The target was a bromo domain-containing protein from Strongyloidea.

Target sequence: MSDAIEKLSVRDTVEPFAYPVSLEAFPDYAANIDYPVDLDTIANRLRSGFYRRLKSLHQDIRHIAIAAEQFNEPTSAIVRNSRVVVETLIRFSR

Starting minibinder sequence: PSKMALIPFRIRYFEKKGDPEMVKTLKRLARKLKAVLEAPPSPETEEKLEEVFLSLAAILLKAVINDPEFVEANIKYLNN

Predicted starting complex, target first:
């Protein structure tokens, strides 16, 4: 029970940031967000050799949370989850 | 836990999961990291270190999207 619940919680935490935000679903997103980015885009950049330094990778990862903060209420679950995702990724990749 | 300890933990994870290709990849990266850390500091060794960390990060990013169990296991390991 608890292991299954924890796995769903990690998936639910990550899912909103896995792929680009749909401009069809959120037509004002591009106008309000300075640097839209998501995990799949970052993974593709990493695979293609775009990042030469870990610091550059981390900079893009941090923009996931910055974009969430720009689009959503600061106290919202999605903003809190964005920060968890960013902290986790930076901690795991150092 | 140090970065050196985290790689052996991840190798054990993928051994239990039955992913021999990932185990092979992680062992190769661990050997490369050890060689870089034992070499004298230079611009060349710094570049090689960055390559190793970026390769490890690629594995992590793929897992974060596709393997929440891996993410949870790493969280538990780092908090102990």
């Amino acid at each position: 029970m608890s292991d299954a619940i924890e796995k769903l919680s990690v998936r639910d935490t990550v899912e909103p940031f896995a792929y680009p935000v749909s401009l069809e679903a959120f037509p004002d997103y591009a106008a309000n967000i300075d640097y839209p980015v998501d995990l799949d885009t970052i993974a593709n950049r990493l695979r293609s050799g775009f990042y030469r330094r870990l610091k550059s990778l981390h900079q893009d990862i941090r923009h996931i949370a910055i974009a969430a903060e720009q689009f959503n209420e600061p106290t919202s679950a999605i903003v809190r989850n964005s920060r968890v995702v960013v902290e986790t990724l930076i901690r795991f990749s150092r | 836990p140090s970065k050196m300890a985290l790689i052996p933990f991840r190798i054990r994870y993928f051994e239990k999961k039955g992913d021999p290709e990932m185990v092979k990849t992680l062992k190769r990266l661990a050997r490369k990291l050890k060689a870089v850390l034992e070499a004298p500091p230079s611009p060349e060794t710094e570049e090689k270190l960055e390559e190793v960390f970026l390769s490890l990060a690629a594995i992590l990013l793929k897992a974060v999207i596709n393997d929440p169990e891996f993410v949870e296991a790493n969280i538990k390991y780092l908090n102990n």

All structures here were modelled, and every effect on binding reflects a computed assessment of the interface rather than an experiment.

## Round 1: L54R, E72Y, K76L

Three binder positions changed together. L54, in helix 3, had packed against the target's L46, Y51, R52, R53, L54 and L57. In helix 4, E72 had lain against the target's E6, close to the like charges of both D3 and E6, while K76 had formed salt bridges with that acidic pair.

The combination was predicted to be severely damaging, and the starting design remained the incumbent. R54 hydrogen-bonded to the backbone of the target's Y51 and R52 but packed only against L46 and R52. Y72 gained a hydrogen bond to the target's D3, L76 made no stable contact, and the binder's K3 lost its hydrogen bond to the target's R94 backbone. Putting a charge into a leucine-lined patch and giving up the salt bridges were both plausible costs, although this round could not separate them.

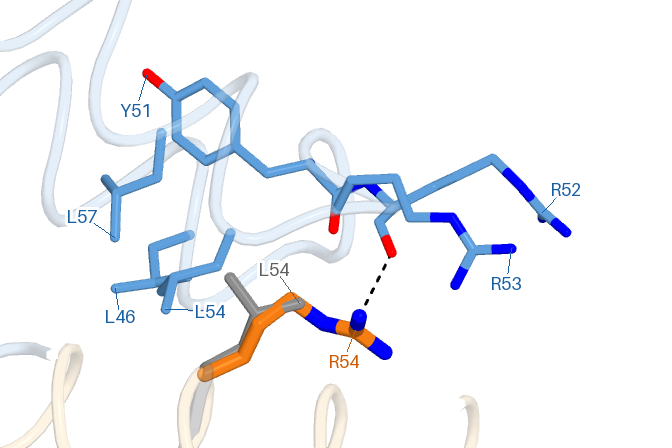
Binder substitution L54R beside target residues L46, Y51, R52, R53, L54 and L57, with the old side chain in gray, the new one in orange and the target's residues in blue. The close-ups each come from a single predicted structure, whose polar contacts are dashed; the text follows the consensus of the predictions, so the two can differ.

## Round 2: E72L

The binder's E72, the helix 4 glutamate that faced the target's D3 and E6, was replaced with leucine.

The modelled interface improved, and this design became the incumbent. L72 packed against the target's E6, K7 and V10, and the neighbouring binder residue V71 gained contact with the target's F92. The substitution probably helped both by removing charge repulsion and by supplying a nonpolar surface for valine and the aliphatic stems of glutamate and lysine. A charged patch can still offer hydrophobic packing below the tips of its side chains.

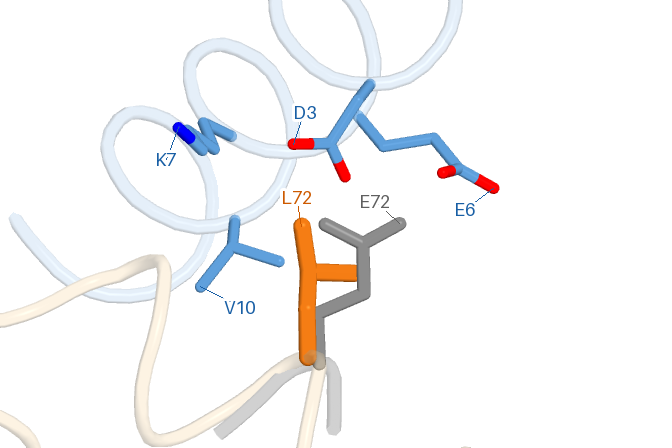
Binder substitution E72L with target residues D3, E6, K7 and V10.

## Round 3: N74K

N74, in binder helix 4, had rested against the target's F92 and was changed to lysine.

This substitution was predicted to be highly damaging and was not kept. K74 still packed on F92 and added a hydrogen bond to its backbone. Elsewhere, the binder's V71 lost touch with F92 and its L61 reached the target's I42. The contacts did not readily explain so large a loss, though a longer side chain may have disturbed the way helix 4 sat around the aromatic ring.

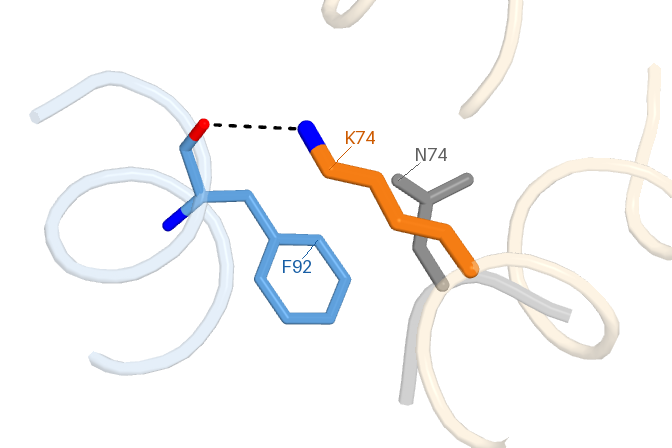
Binder substitution N74K with target residue F92.

## Round 4: I65F

In binder helix 3, I65 had packed against the target's L39 and D40. This round put phenylalanine in its place.

The modelled interface deteriorated, so isoleucine stayed. F65 kept the old partners and also reached the target's A18 and Y19, but the binder's V64 lost contact with the target's L89, and V71 with F92. The rigid ring may have gained its extra reach by propping nearby binder residues away from their hydrophobic partners.

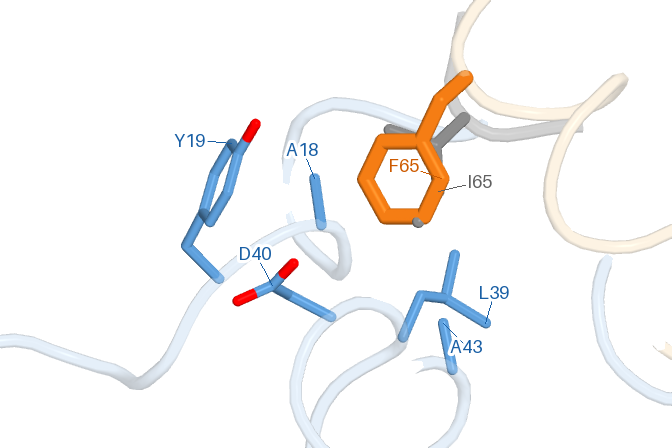
Binder substitution I65F with target residues A18, Y19, L39, D40 and A43.

## Round 5: L54K

Lysine replaced the binder's L54, which had nestled among the target's L46, L54 and L57 and the loop from Y51 to R53.

A large deterioration of the modelled interface followed, and the incumbent stood. K54 hydrogen-bonded to the backbone of the target's Y51 and R52, much as arginine had, but of the original packing only that with L46 survived. The binder's V71 again lost the target's F92, while L61 gained I42. Because this substitution came alone, it tied the loss to position 54. Backbone hydrogen bonds apparently could not pay for the lost hydrophobic packing and for a positive charge near the target's R52 and R53.

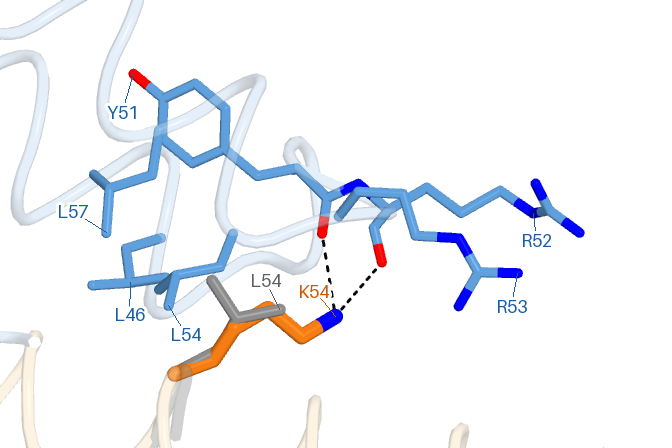
Binder substitution L54K with target residues L46, Y51, R52, R53, L54 and L57.

## Round 6: K62R, V64G, N79E

In binder helix 3, K62 had formed a salt bridge with the target's D40 and packed on A43, near the like charge of R47, while V64 had packed on the target's V14 and L89. In helix 4, N79 had hydrogen-bonded to the target's R91.

Together the substitutions were predicted to be very damaging, and none was carried forward. The variant could not be placed reliably on the target, so its contacts were unknown. V64G was a reasonable suspect, since glycine removes a hydrophobic side chain and tends to destabilize helices, but the other two could also have contributed.

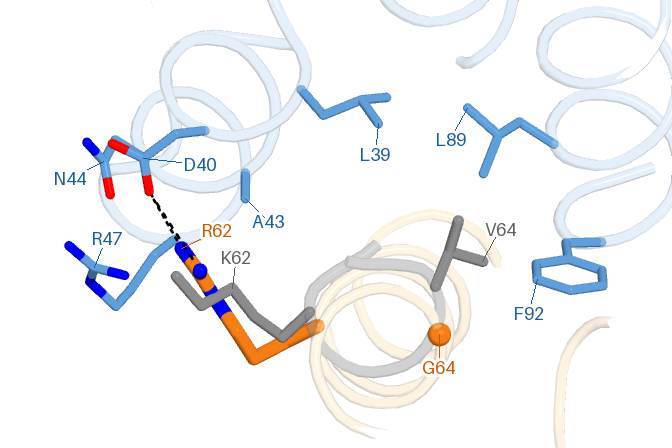
Binder substitutions K62R and V64G with target residues L39, D40, A43, N44, R47, L89 and F92.

## Round 7: L61I

The binder's L61, in helix 3, had touched the target's L39, A43 and L89 in the incumbent. It was exchanged for its isomer, isoleucine.

The exchange was predicted to be advantageous and produced a new incumbent, which also carried E72L. I61 retained those partners and added the target's L46, which the binder's A57 now touched as well. With size and hydrophobicity essentially unchanged, shape was the likely cause: branching closer to the backbone seemed to seat helix 3 more snugly on this nonpolar surface.

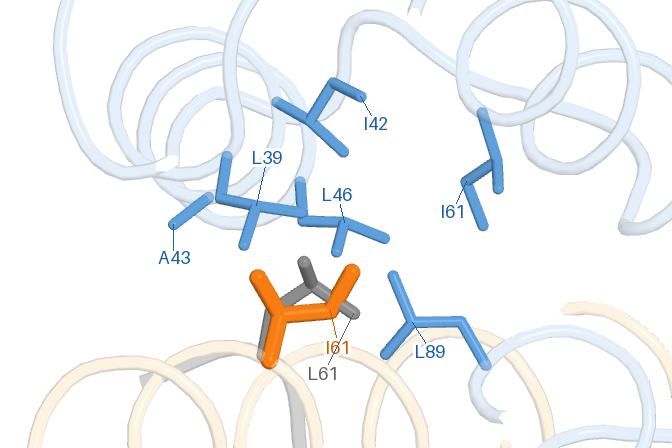
Binder substitution L61I with target residues L39, I42, A43, L46, I61 and L89.

## Round 8: E46S, K62I, P68D

The binder's E46, in helix 3, had made no lasting contact with the target. K62 had packed on the target's A43, and P68, in helix 4, had lain against the target's K7, V10 and R11.

The modelled interface deteriorated sharply, leaving the incumbent in place. No trustworthy binding arrangement emerged from which to read new contacts. Replacing a proline that packed on the target with a charged residue may have mattered, but the loss could not be assigned to any one substitution.

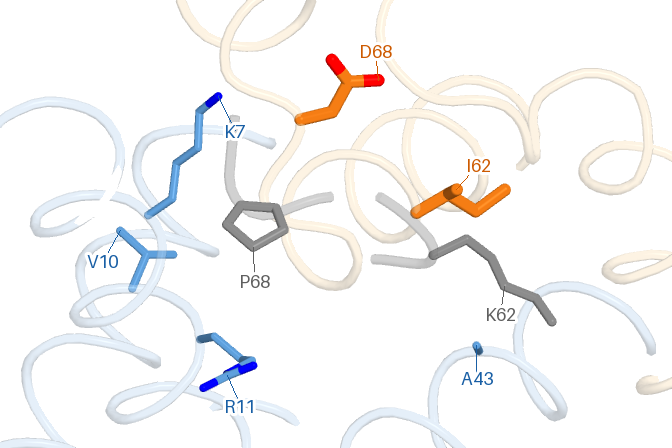
Binder substitutions K62I and P68D, with the variant laid onto the earlier design's pose, beside target residues K7, V10, R11 and A43.

## Round 9: E50D, K62I, P68D

K62I and P68D again altered the binder residues facing the target's A43 and its K7, V10 and R11. This time they came with a change at E50, in helix 3, which had packed on the target's R53 and hydrogen-bonded to the backbone of the target's L54.

This set too was predicted to be strongly damaging and was discarded. D50 kept the glutamate's contacts and added a salt bridge with the target's R53. I62 packed on the target's R47 instead of A43, and D68 kept the proline's partners while forming a salt bridge with R11. Meanwhile the binder's I61, V71 and N79 lost their respective contacts with the target's L89, F92 and R91. The new ion pairs seemed to be outweighed by a loosened hold on that target helix.

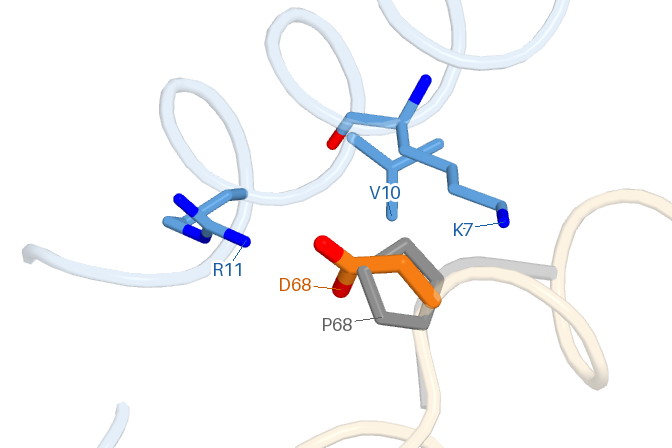
Binder substitution P68D with target residues K7, V10 and R11.

## Round 10: P68D

Aspartate alone now replaced the binder's P68, which had packed against the target's K7, V10 and R11.

On its own the substitution was predicted to be damaging, and proline was retained. D68 formed the salt bridge with R11 and still touched V10, but neither it nor the binder's L72 packed on K7 any longer. Proline's compact ring probably suited both this surface and the beginning of helix 4 better than a carboxylate did. The loss was smaller than in rounds 8 and 9, suggesting that the accompanying substitutions had added to the harm there.

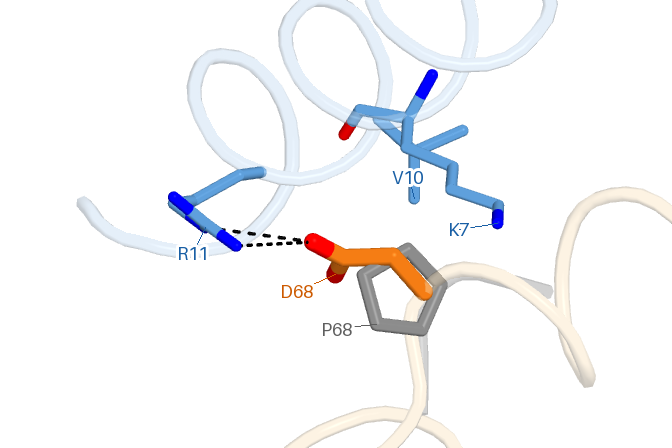
Binder substitution P68D with target residues K7, V10 and R11.

## Round 11: L6K, A58L, Y77F

L6, in binder helix 1, had only grazed the target's F92. A58, in helix 3, had packed on the target's L46, and Y77, in helix 4, had had no consistent target contact.

The modelled interface improved, and all three substitutions joined the incumbent. K6 hydrogen-bonded to the backbone of the target's R91 and R94, L58 spread across the target's A43, L46 and R47, and F77 stayed out of the interface. The binder's I65 gained the target's A18, although I61 lost A43 and L89, and K62 lost A43. Lysine may have suited the exposed carbonyls at the end of the target chain, and leucine may have filled space that alanine left open. Neither was tested alone, so the gain belonged to the set.

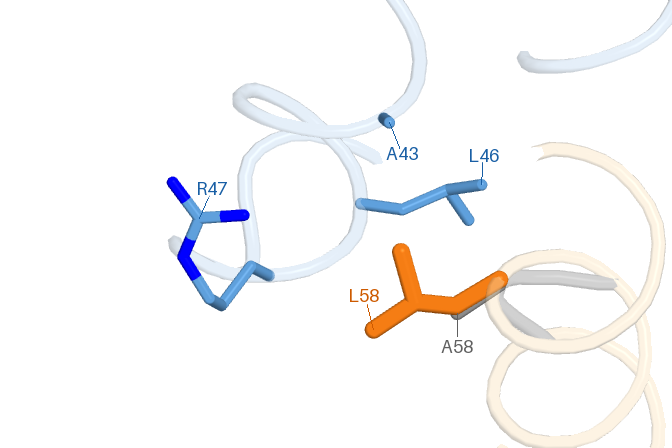
Binder substitution A58L with target residues A43, L46 and R47.

## Round 12: K3A, R10L, E69R

In binder helix 1, K3 had packed on the target's R94, and R10 had hydrogen-bonded to the backbone of F92. In helix 4, E69 had packed against the target's K7 and formed a salt bridge with it.

The prediction for this trio was that it was damaging, and the incumbent was unchanged. A3 had no stable contact, L10 traded the hydrogen bond for packing on F92, and R69 lay against K7 without a salt bridge. The binder's K6 and F9 gained contacts with F92, but its A57, L60 and V64 lost the target's L46, S93 and L89, respectively. Reversing the charge opposite K7 was one likely cost, and weaker packing along helix 3 another.

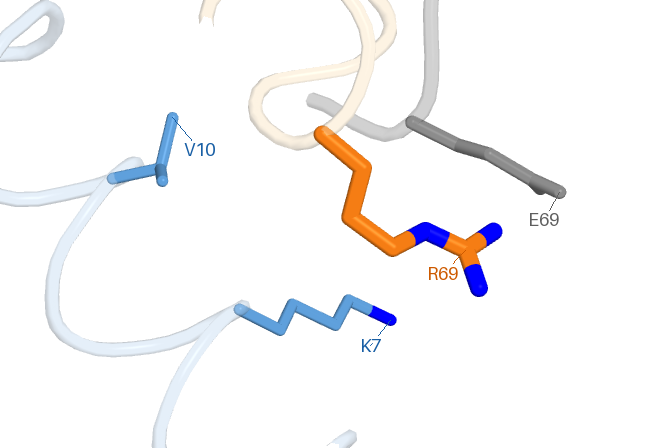
Binder substitution E69R with target residues K7 and V10.

## Round 13: L60V, N74L, I75F

All three original binder residues had packed on the target's F92: L60 from helix 3, where it also touched S93, and N74 and I75 from helix 4.

With these substitutions the modelled interface deteriorated, and they were dropped. V60 kept F92 but lost S93, L74 touched the target's T88 as well as F92, and F75 left F92 for the target's V10, V84 and T88. The binder's K6, F9 and R10 gained packing on F92, but R10 lost its hydrogen bond, and A57 and V64 again lost the target's L46 and L89. The residues around F92 appeared to need a particular fit, which hydrophobic side chains of other shapes did not reproduce in this combination.

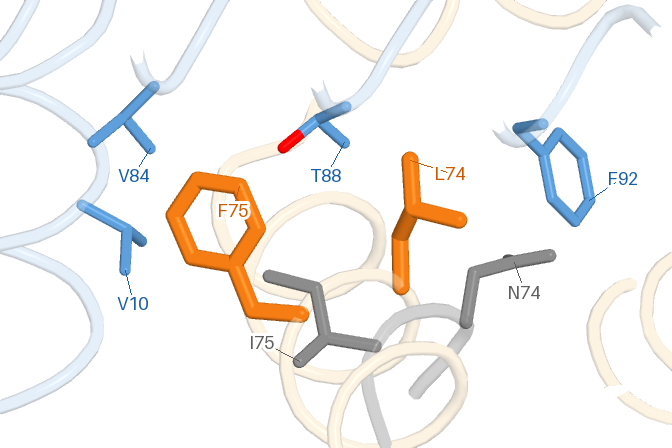
Binder substitutions I75F and N74L with target residues V10, V84, T88 and F92.

## Round 14: K6F, L58D, I61V

The binder's K6 had hydrogen-bonded to the backbone of the target's R91 and R94. In helix 3, L58 had covered the target's A43, L46 and R47, and I61 had packed on L39.

These substitutions were predicted to be severely damaging and were not adopted. F6, unable to donate side-chain hydrogen bonds, merely brushed R91. D58 touched only L46, and V61 shifted to the target's I42, A43 and L46. The binder's L60 gained the target's L89, but V64 lost F92, and I65 lost A18 and Y19. Setting a carboxylate against leucine and removing the lysine's hydrogen bonds were both probably costly, though their shares were unresolved.

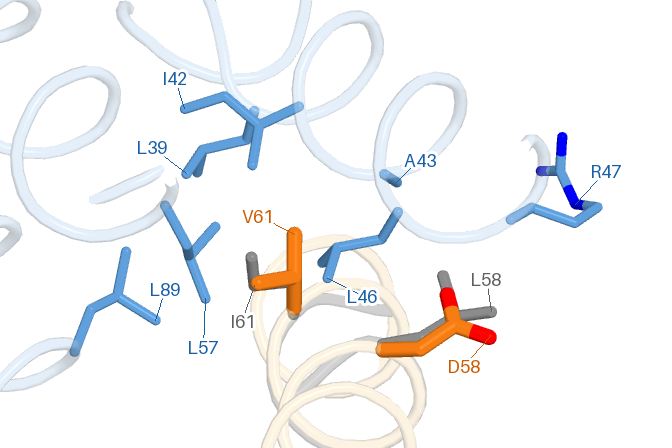
Binder substitutions I61V and L58D with target residues L39, I42, A43, L46, R47, L57 and L89.

## Round 15: K3Q

Glutamine replaced K3, the binder helix 1 residue that had rested on the target's R94.

The substitution was predicted to be tolerated, with no clear gain, so the incumbent kept lysine. Q3 hydrogen-bonded to the backbone of the target's F92, S93 and R94, while the binder's L54 lost contact with the target's L54. Hydrogen bonds at an exposed edge compete with water, which may explain why they brought no net benefit.

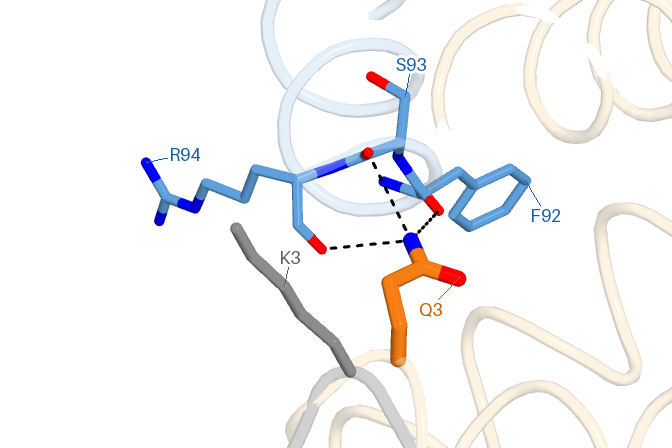
Binder substitution K3Q with target residues F92, S93 and R94.

## Round 16: E50D

The binder's E50, which had packed on the target's R53 and hydrogen-bonded to the backbone of the target's L54, was shortened to aspartate.

The modelled interface was essentially unchanged, and glutamate stayed. D50 preserved both interactions and added a salt bridge with R53. Either acid seemed to serve here, suggesting that E50D had not been the main source of the loss in round 9.

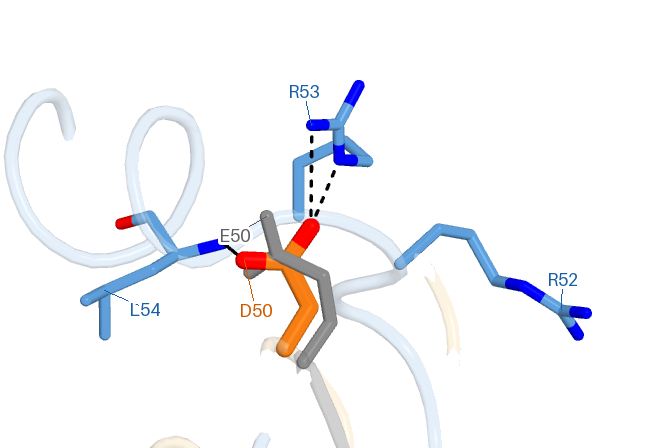
Binder substitution E50D with target residues R52, R53 and L54.

## The final design

The best design overall was the incumbent from round 11, carrying L6K, A58L, L61I, E72L and Y77F. Its interface was modelled with confidence and was predicted to be far better than that of the starting design.

Final sequence: PSKMAKIPFRIRYFEKKGDPEMVKTLKRLARKLKAVLEAPPSPETEEKLEEVFLSLALILIKAVINDPEFVLANIKFLNN

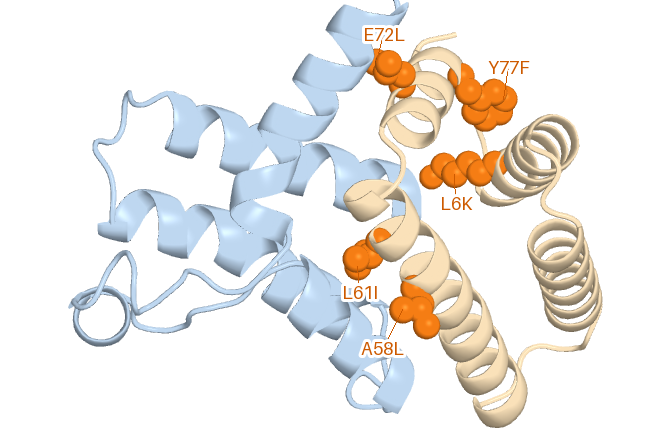
The whole final complex, with the target in pale blue, the binder in pale orange and the side chains that differ from the start as orange spheres.

## What the target wanted

The predictions favored a well-fitted aliphatic face on binder helix 3. That meant leucine at 54 for the patch around the target's L46, L54 and L57, and isoleucine at 61 and 65 near the target's L39. The best design also had L58 over the target's A43, L46 and R47, and V64 against V14, L89 and F92, though neither was tested alone.

On helix 4, the predictions favored proline at 68 and leucine at 72 against the target's K7 and V10. They also favored leaving intact the binder's L60, V71, N74, I75 and L78 around the target's F92. Polar residues completed the edges: the binder's K6 and R10 met the target's C-terminal backbone, E69 and K76 paired with the target's K7 and E6, and an acid at 50 faced R53. Positions 3 and 50 each accepted a polar alternative.

The predictions disfavored a positive charge at binder position 54, lysine at 74, phenylalanine at 65, aspartate at 68 and glutamate at 72. With less certainty, because they came in combinations, they also argued against aspartate at 58, glycine at 64 and arginine at 69. Overall, they favored preserving close nonpolar packing over trading it for an extra hydrogen bond or salt bridge.